Scientist: The target is the bacterial CRISPR-associated endoribonuclease Cas2: MKYVIAFDIVDDRIRSKVVKILSEYAYRVQKSVFEGLISKESTEEMQEKLARVIDQKSDSVRIYPLCGNCEPEVRIIGIGSKVEQVDYIIL

The starting binder is an antibody Fv: VH: EVQLVESGGGLVQPGGSLRLSCVASGFTFSDYGMNWVRQAPGKGLEWLSYISAAGSAIYYADSVKGRFTISRDNAKNSMYLQMNSLRAEDTAVYYCVRYSLVRVGFVSTNLMDSWGQGTLVTVSS VL: DIVMTQSPLSLPVTPGEPASISCRSSQSLLWYNVNLLDWYLQKPGQSPQLLIYLASNRYSGVPDRFSGSGSGTDFTLKISRVEAEDVGVYYCMQTRFDKTFGQGTRLEIK

This is the structural model for those sequences.
Amino acid sequence: MKYVIAFDIVDDRIRSKVVKILSEYAYRVQKSVFEGLISKESTEEMQEKLARVIDQKSDSVRIYPLCGNCEPEVRIIGIGSKVEQVDYIIL
Amino acid sequence: EVQLVESGGGLVQPGGSLRLSCVASGFTFSDYGMNWVRQAPGKGLEWLSYISAAGSAIYYADSVKGRFTISRDNAKNSMYLQMNSLRAEDTAVYYCVRYSLVRVGFVSTNLMDSWGQGTLVTVSS
Amino acid sequence: DIVMTQSPLSLPVTPGEPASISCRSSQSLLWYNVNLLDWYLQKPGQSPQLLIYLASNRYSGVPDRFSGSGSGTDFTLKISRVEAEDVGVYYCMQTRFDKTFGQGTRLEIK
């Protein structure tokens, strides 16, 4: 599933750990927003890692699924581009 | 260096139960999801079950759902398969398989990258 | 539910010659711009080992004589020059809809 992942983390040290975890699975598109195409099992593992490091009372991570019909409707104002798998371009 | 060692296979009668174990070494077991895969004699491979690294997510193939239970004990670097209500068609070599994260561009998924040697389960009258 | 079909089921090859193994899926394995198909080799008396992932990526330590190609429903594993150590059963596996293995292709030396 393609996901948009947004976070709000109070403590700077916990935030750095969250960014490190999310960078294993997804691409950072904004300061507090990640996007990625993540398999079911990888999503479970990511959630387990996040749950271990955040403060359950003050922090949040929101994981929004972006369905195939909705993905083309994403609009970007300002800098940026949609996250895509482009193996022939990344070489 | 990565090692997965299955044990607990043997001969069991139909309707019986058996518990398989898999002991891991050479990697941080608690960081990896795990699978069970079986192979009937002279036949192909069949995926049976998945358990996430912390054990919070578990999936089963329809063929074993309700009869088999996967579990893990990360303190012992071990994974288990409890098999109940065994049938002749459950006769197979059972493999413990590590599931590793791979990233290709923006895609994150898992690979069955390390397999144990297998343990034989025979279900016969 | 998803059917994975390999051909041929038995493939005798002379050492040094190329080999080609086909895998067909009853449903598309294309997920966005990646194909969720992996290839395994099970050598005689051994457990399976991963060769190719996501249709075309060689796993670490796999010789470059192995290559994968294909998209959607049709996939091919090629061995440019078969060596004696390549003997065994080759399986494709789809990972888009749970996990399903093909029935296997036995590669043998003539």

How does it sit?

Colleague: Heavy CDR-H3 pairs its backbone with target L37 and S39 and reaches across target S23 to Y27. Heavy CDR-H2 meets an acidic target helix carrying E41, E44, E45 and E48, while light CDR-L1 covers target L37 and Q85. Numbering is sequential along each chain. All structures and outcomes here are a model's predictions, plausible but untested by experiment.

Scientist: Call the best design at each point the parent. What does heavy S108F do?

Colleague: The modelled interface deteriorates sharply. The serine nestles against target Y25 and I38 and hydrogen-bonds to the Y25 backbone, while its own backbone pairs with target L37 and S39. The mutant cannot be placed reliably, probably because the ring needs room that these closely paired backbones do not leave.

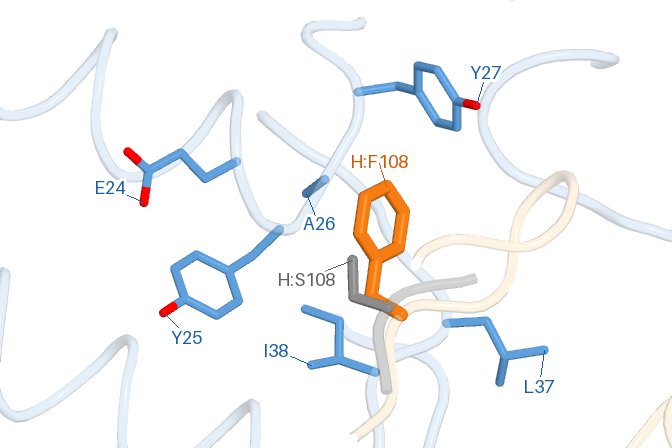
Heavy S108F near target Y25, L37 and I38, with the old side chain gray, the new one orange and target residues blue. The close-ups each come from a single predicted structure, whose polar contacts are dashed; a bond that most other predictions lack is treated as absent in the text.

Scientist: And heavy Y59P?

Colleague: The modelled interface deteriorates. Tyrosine lies against target K40 and E41 and hydrogen-bonds to E44, whereas proline makes no lasting contact. A few contacts appear elsewhere, but apparently do not make up for that loss.

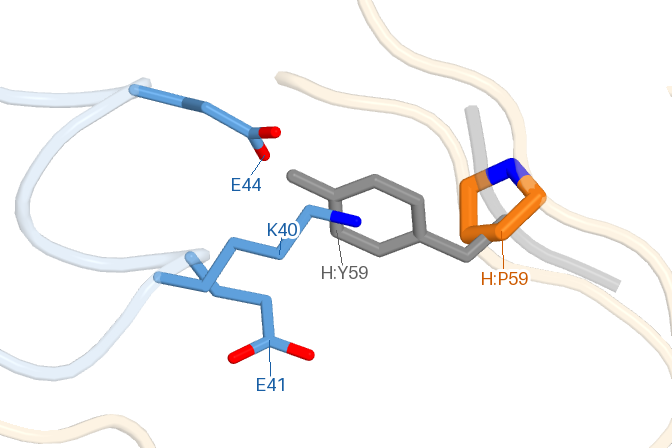
Heavy Y59P beside target K40, E41 and E44.

Scientist: What about heavy S108A?

Colleague: The modelled interface improves, and this mutant becomes the parent. Alanine gives up the hydroxyl's bond to target Y25 but keeps the packing against Y25 and I38 and the backbone pairing. Heavy R103 gains a hydrogen bond to the backbone of target E24, and the backbone of heavy G105 gains one to target Y27. A methyl group may suit this tight, partly hydrophobic spot and let the loop settle.

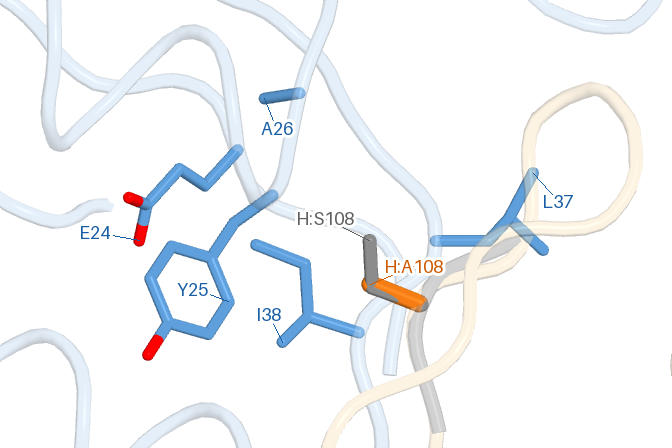
Heavy S108A among target Y25, L37 and I38.

Scientist: How does heavy Y59K fare?

Colleague: It makes the modelled interface deteriorate. Lysine forms a salt bridge with target E41, but also brings its positive charge close to target K40 and loses tyrosine's hydrogen bond to E44. This patch of mixed charge seems to suit the neutral ring better.

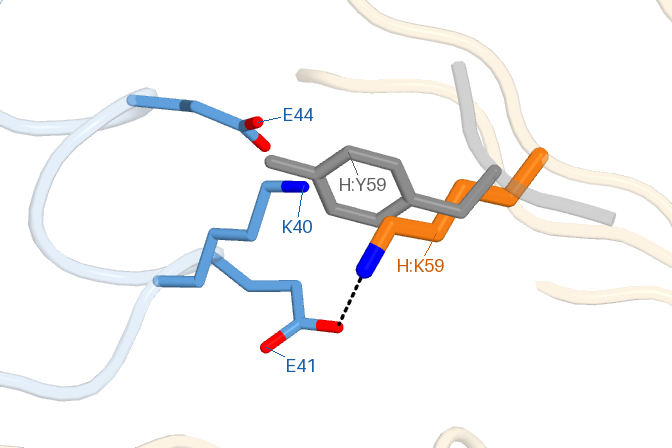
Heavy Y59K with target K40, E41 and E44.

Scientist: What happens with heavy A53N+L101F?

Colleague: The modelled interface deteriorates with this pair. Heavy N53 keeps the backbone bond to target E48 and adds contact with E45, while heavy F101 touches target E24 and Y25 just as leucine does. However, heavy R103 no longer rests against target E24, and heavy G33 and S56 each lose a contact with the acidic helix. The larger ring may disturb its neighbours, though this mutant alone cannot separate the mutations.

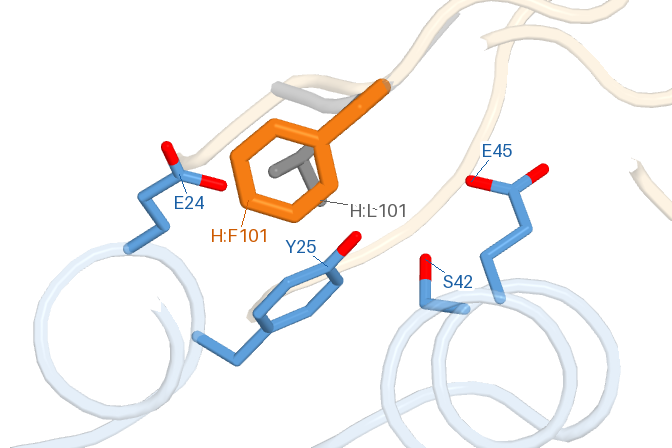
Heavy L101F near target E24, Y25, S42 and E45.

Scientist: And heavy A53N+Y99F?

Colleague: The modelled interface is essentially unchanged, so the parent stays. Heavy N53 again adds contact with target E45, and heavy F99 leans on target E41 as tyrosine does. Unless the effects cancel, the hydroxyl is dispensable and the asparagine tolerated, which points to heavy L101F as the likelier problem in the previous pair.

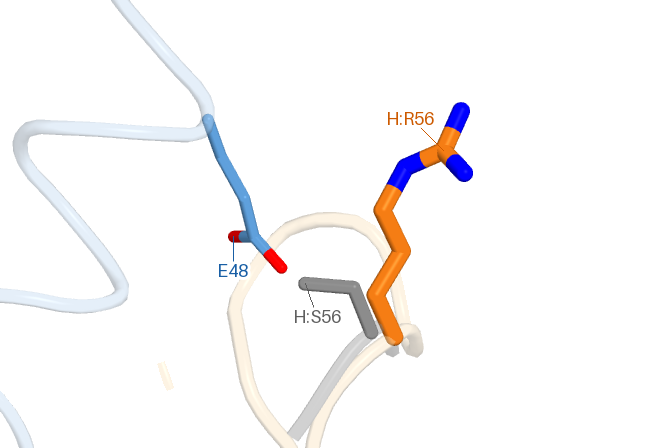
Heavy S56R beside target E48.

Scientist: Then heavy Y50H+S56R?

Colleague: The modelled interface deteriorates. Histidine preserves the contact with target E41. Arginine still touches target E48, but forms no salt bridge and loses the hydrogen bonds that serine makes through its side chain and backbone. A small hydroxyl may hold this carboxylate better than a long cation, although the histidine could share the blame.

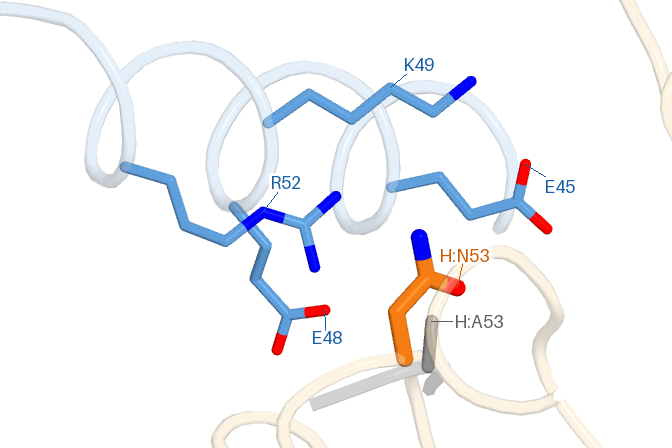
Heavy A53N near target E45, E48, K49 and R52.

Scientist: What does heavy Y99R do?

Colleague: Here the modelled interface deteriorates. Arginine replaces the ring's contact with target E41 by salt bridges to E41 and E45 and a hydrogen bond to S42. Meanwhile heavy G33 loses its backbone bond to target E45, and heavy Y59 its contact with target E41. The contacts do not fully explain the result; burying a charge may cost more than the bridges return.

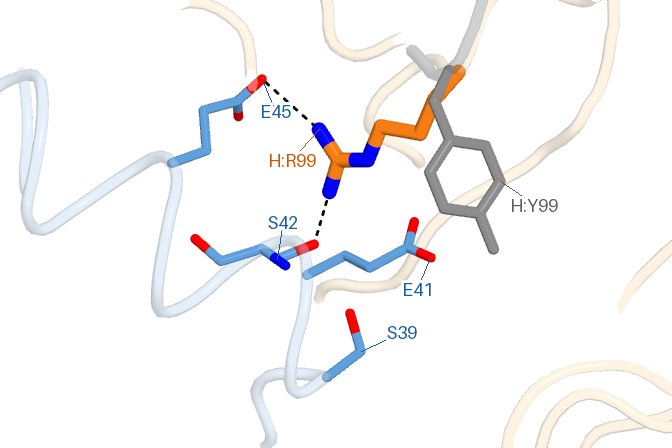
Heavy Y99R among target S39, E41, S42 and E45.

Scientist: How about heavy R103E?

Colleague: The modelled interface deteriorates greatly. In the parent, arginine donates hydrogen bonds to the backbone of target S23 and E24 and lies along E24 and Y25. The mutant has no dependable placement, but glutamate cannot donate those bonds and would plausibly be repelled by target E24.

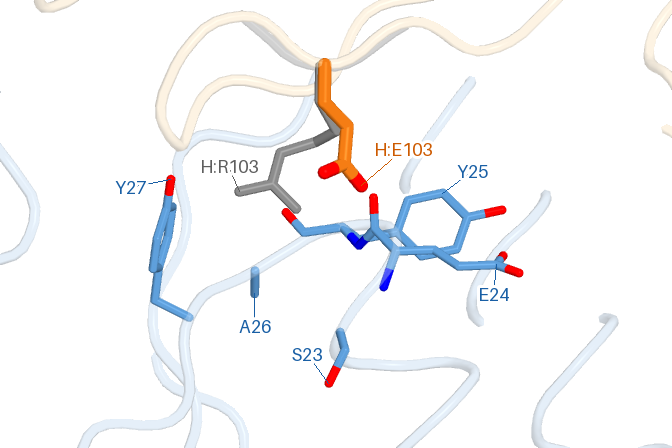
Heavy R103E laid onto the parent's pose, beside target S23 to Y27.

Scientist: What comes of heavy D31T+Y59V?

Colleague: The modelled interface deteriorates. Neither new residue holds a contact with the target. Heavy D31's salt bridge to target R52 disappears, as do heavy Y59's contacts with target K40, E41 and E44. Either loss could matter, and the second agrees with the other replacements of that tyrosine.

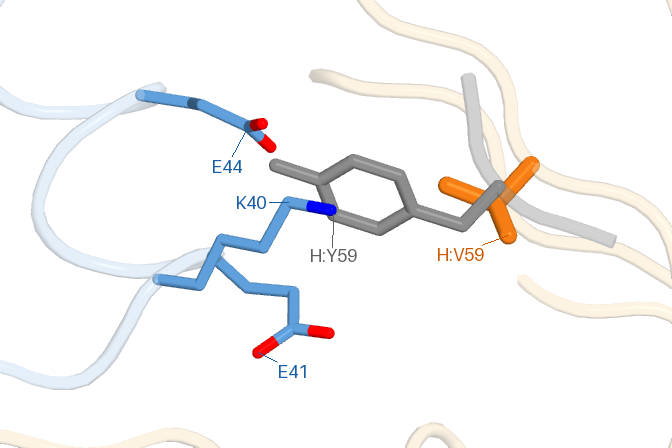
Heavy Y59V beside target K40, E41 and E44.

Scientist: And heavy F106L+N110Q?

Colleague: With these the modelled interface improves, and both join heavy S108A in the parent. Leucine keeps the backbone pairing with target L37 and the contacts with Y27, L37 and V83, and also touches E84 and Q85. Glutamine gives up asparagine's hydrogen bonds to target S39 and E45, but still bonds to S42 and now meets E41. The backbone of heavy A53 gains a bond to target E45. Better shape matching is a reasonable guess, but neither mutation can be credited alone.

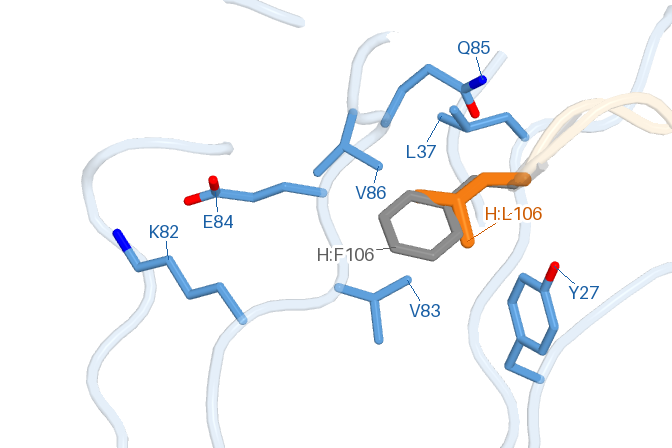
Heavy F106L among target Y27, L37, V83, E84 and Q85.

Scientist: What about heavy G105S+Q110T?

Colleague: Against the new parent, the modelled interface deteriorates. Serine keeps glycine's backbone bond to target Y27. Threonine still touches target S42 but loses the hydrogen bond to it and the contact with E41, and heavy Y59 also slips off target E41. Threonine may lack the reach of an amide side chain, though losing glycine's flexibility could also hurt.

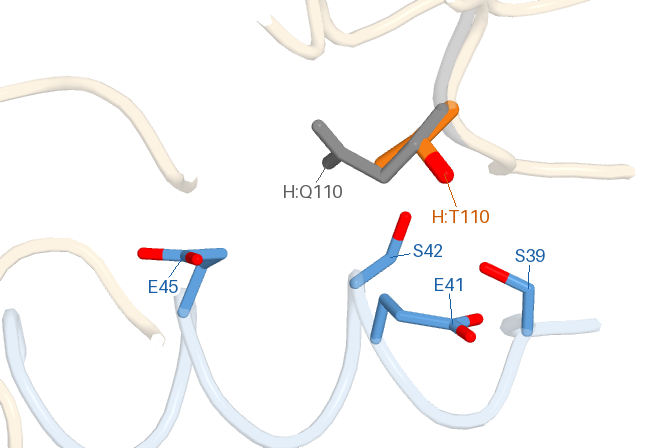
Heavy Q110T near target S39, E41, S42 and E45.

Scientist: How does heavy A54H + light N33Y fare?

Colleague: The modelled interface improves, and both mutations are carried forward. Histidine retains alanine's contacts with target E48 and extends to R52. Tyrosine trades asparagine's hydrogen bond to the backbone of target Q85 for packing against L37 and Q85. Both rings seem to cover extra surface, though their separate contributions are unknown.

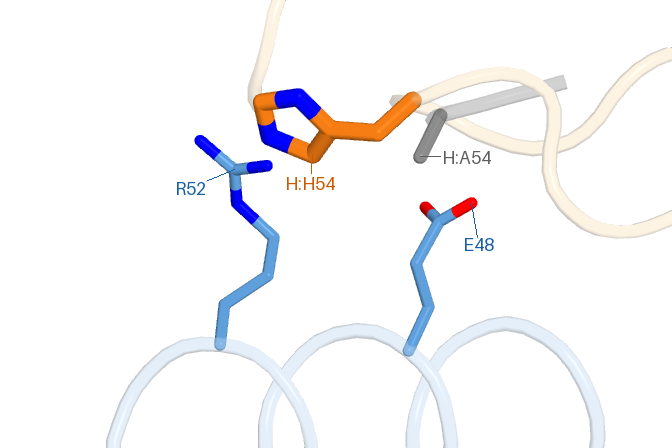
Heavy A54H beside target E48 and R52.

Scientist: What happens with heavy A108G + light Y33H?

Colleague: The modelled interface deteriorates severely. Glycine keeps the backbone pairing with target L37 and S39 but has no methyl to set against Y25 and I38. Histidine stays on target Q85 but loses L37. Both mutations remove hydrophobic contact around the same target strand, which may explain the size of the drop.

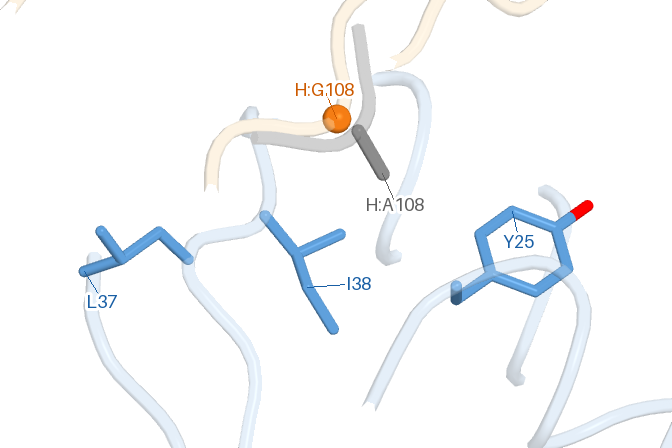
Heavy A108G with target Y25, L37 and I38.

Scientist: And heavy R103I+A108G?

Colleague: The modelled interface again deteriorates by a wide margin. Isoleucine only grazes target E24, without arginine's bonds to the backbone, and glycine again leaves target Y25 and I38 uncovered. Heavy L106 also loses its packing against target L37. Glycine features in both of these large drops, which is suggestive, but it never appears alone.

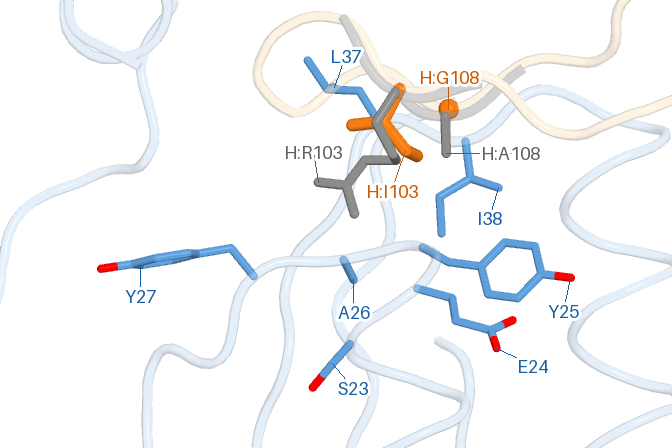
Heavy R103I+A108G near target S23 to Y27, L37 and I38.

Scientist: Which design is best overall?

Colleague: The one carrying heavy A54H+F106L+S108A+N110Q and light N33Y, whose modelled interface improves greatly on the start and is predicted with confidence: VH: EVQLVESGGGLVQPGGSLRLSCVASGFTFSDYGMNWVRQAPGKGLEWLSYISAHGSAIYYADSVKGRFTISRDNAKNSMYLQMNSLRAEDTAVYYCVRYSLVRVGLVATQLMDSWGQGTLVTVSS VL: DIVMTQSPLSLPVTPGEPASISCRSSQSLLWYYVNLLDWYLQKPGQSPQLLIYLASNRYSGVPDRFSGSGSGTDFTLKISRVEAEDVGVYYCMQTRFDKTFGQGTRLEIK

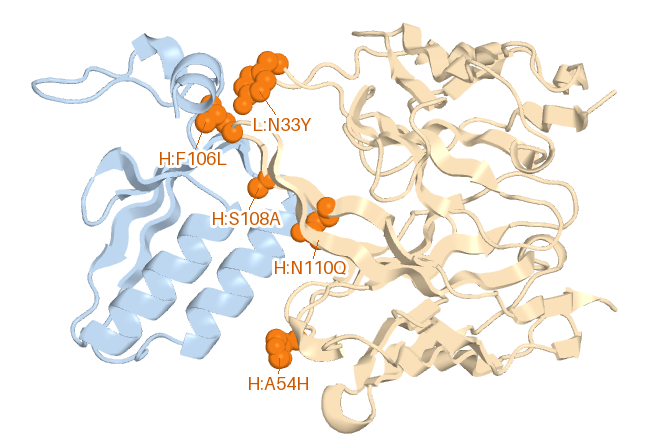
The final complex, with the target pale blue, the binder pale orange and the side chains that differ from the start as orange spheres.

Scientist: So what does this target want from a binder?

Colleague: The predictions favor a CDR-H3 whose backbone pairs with target L37 and S39. Alanine fits best among the residues tried at heavy 108, and arginine at heavy 103 holds the backbone of target S23 and E24. They also favor leucine at heavy 106 together with glutamine at heavy 110, and histidine at heavy 54 together with tyrosine at light 33, each supported only as a pair.

Along the acidic helix, they favor neutral rings and well-placed hydrogen-bond donors: tyrosine at heavy 59, an aromatic at heavy 99, and heavy S56 with the surrounding backbone holding target E48. They argue against bulk, and probably glycine, at heavy 108, against losing the arginine at heavy 103, and against adding positive charges simply because the helix is acidic.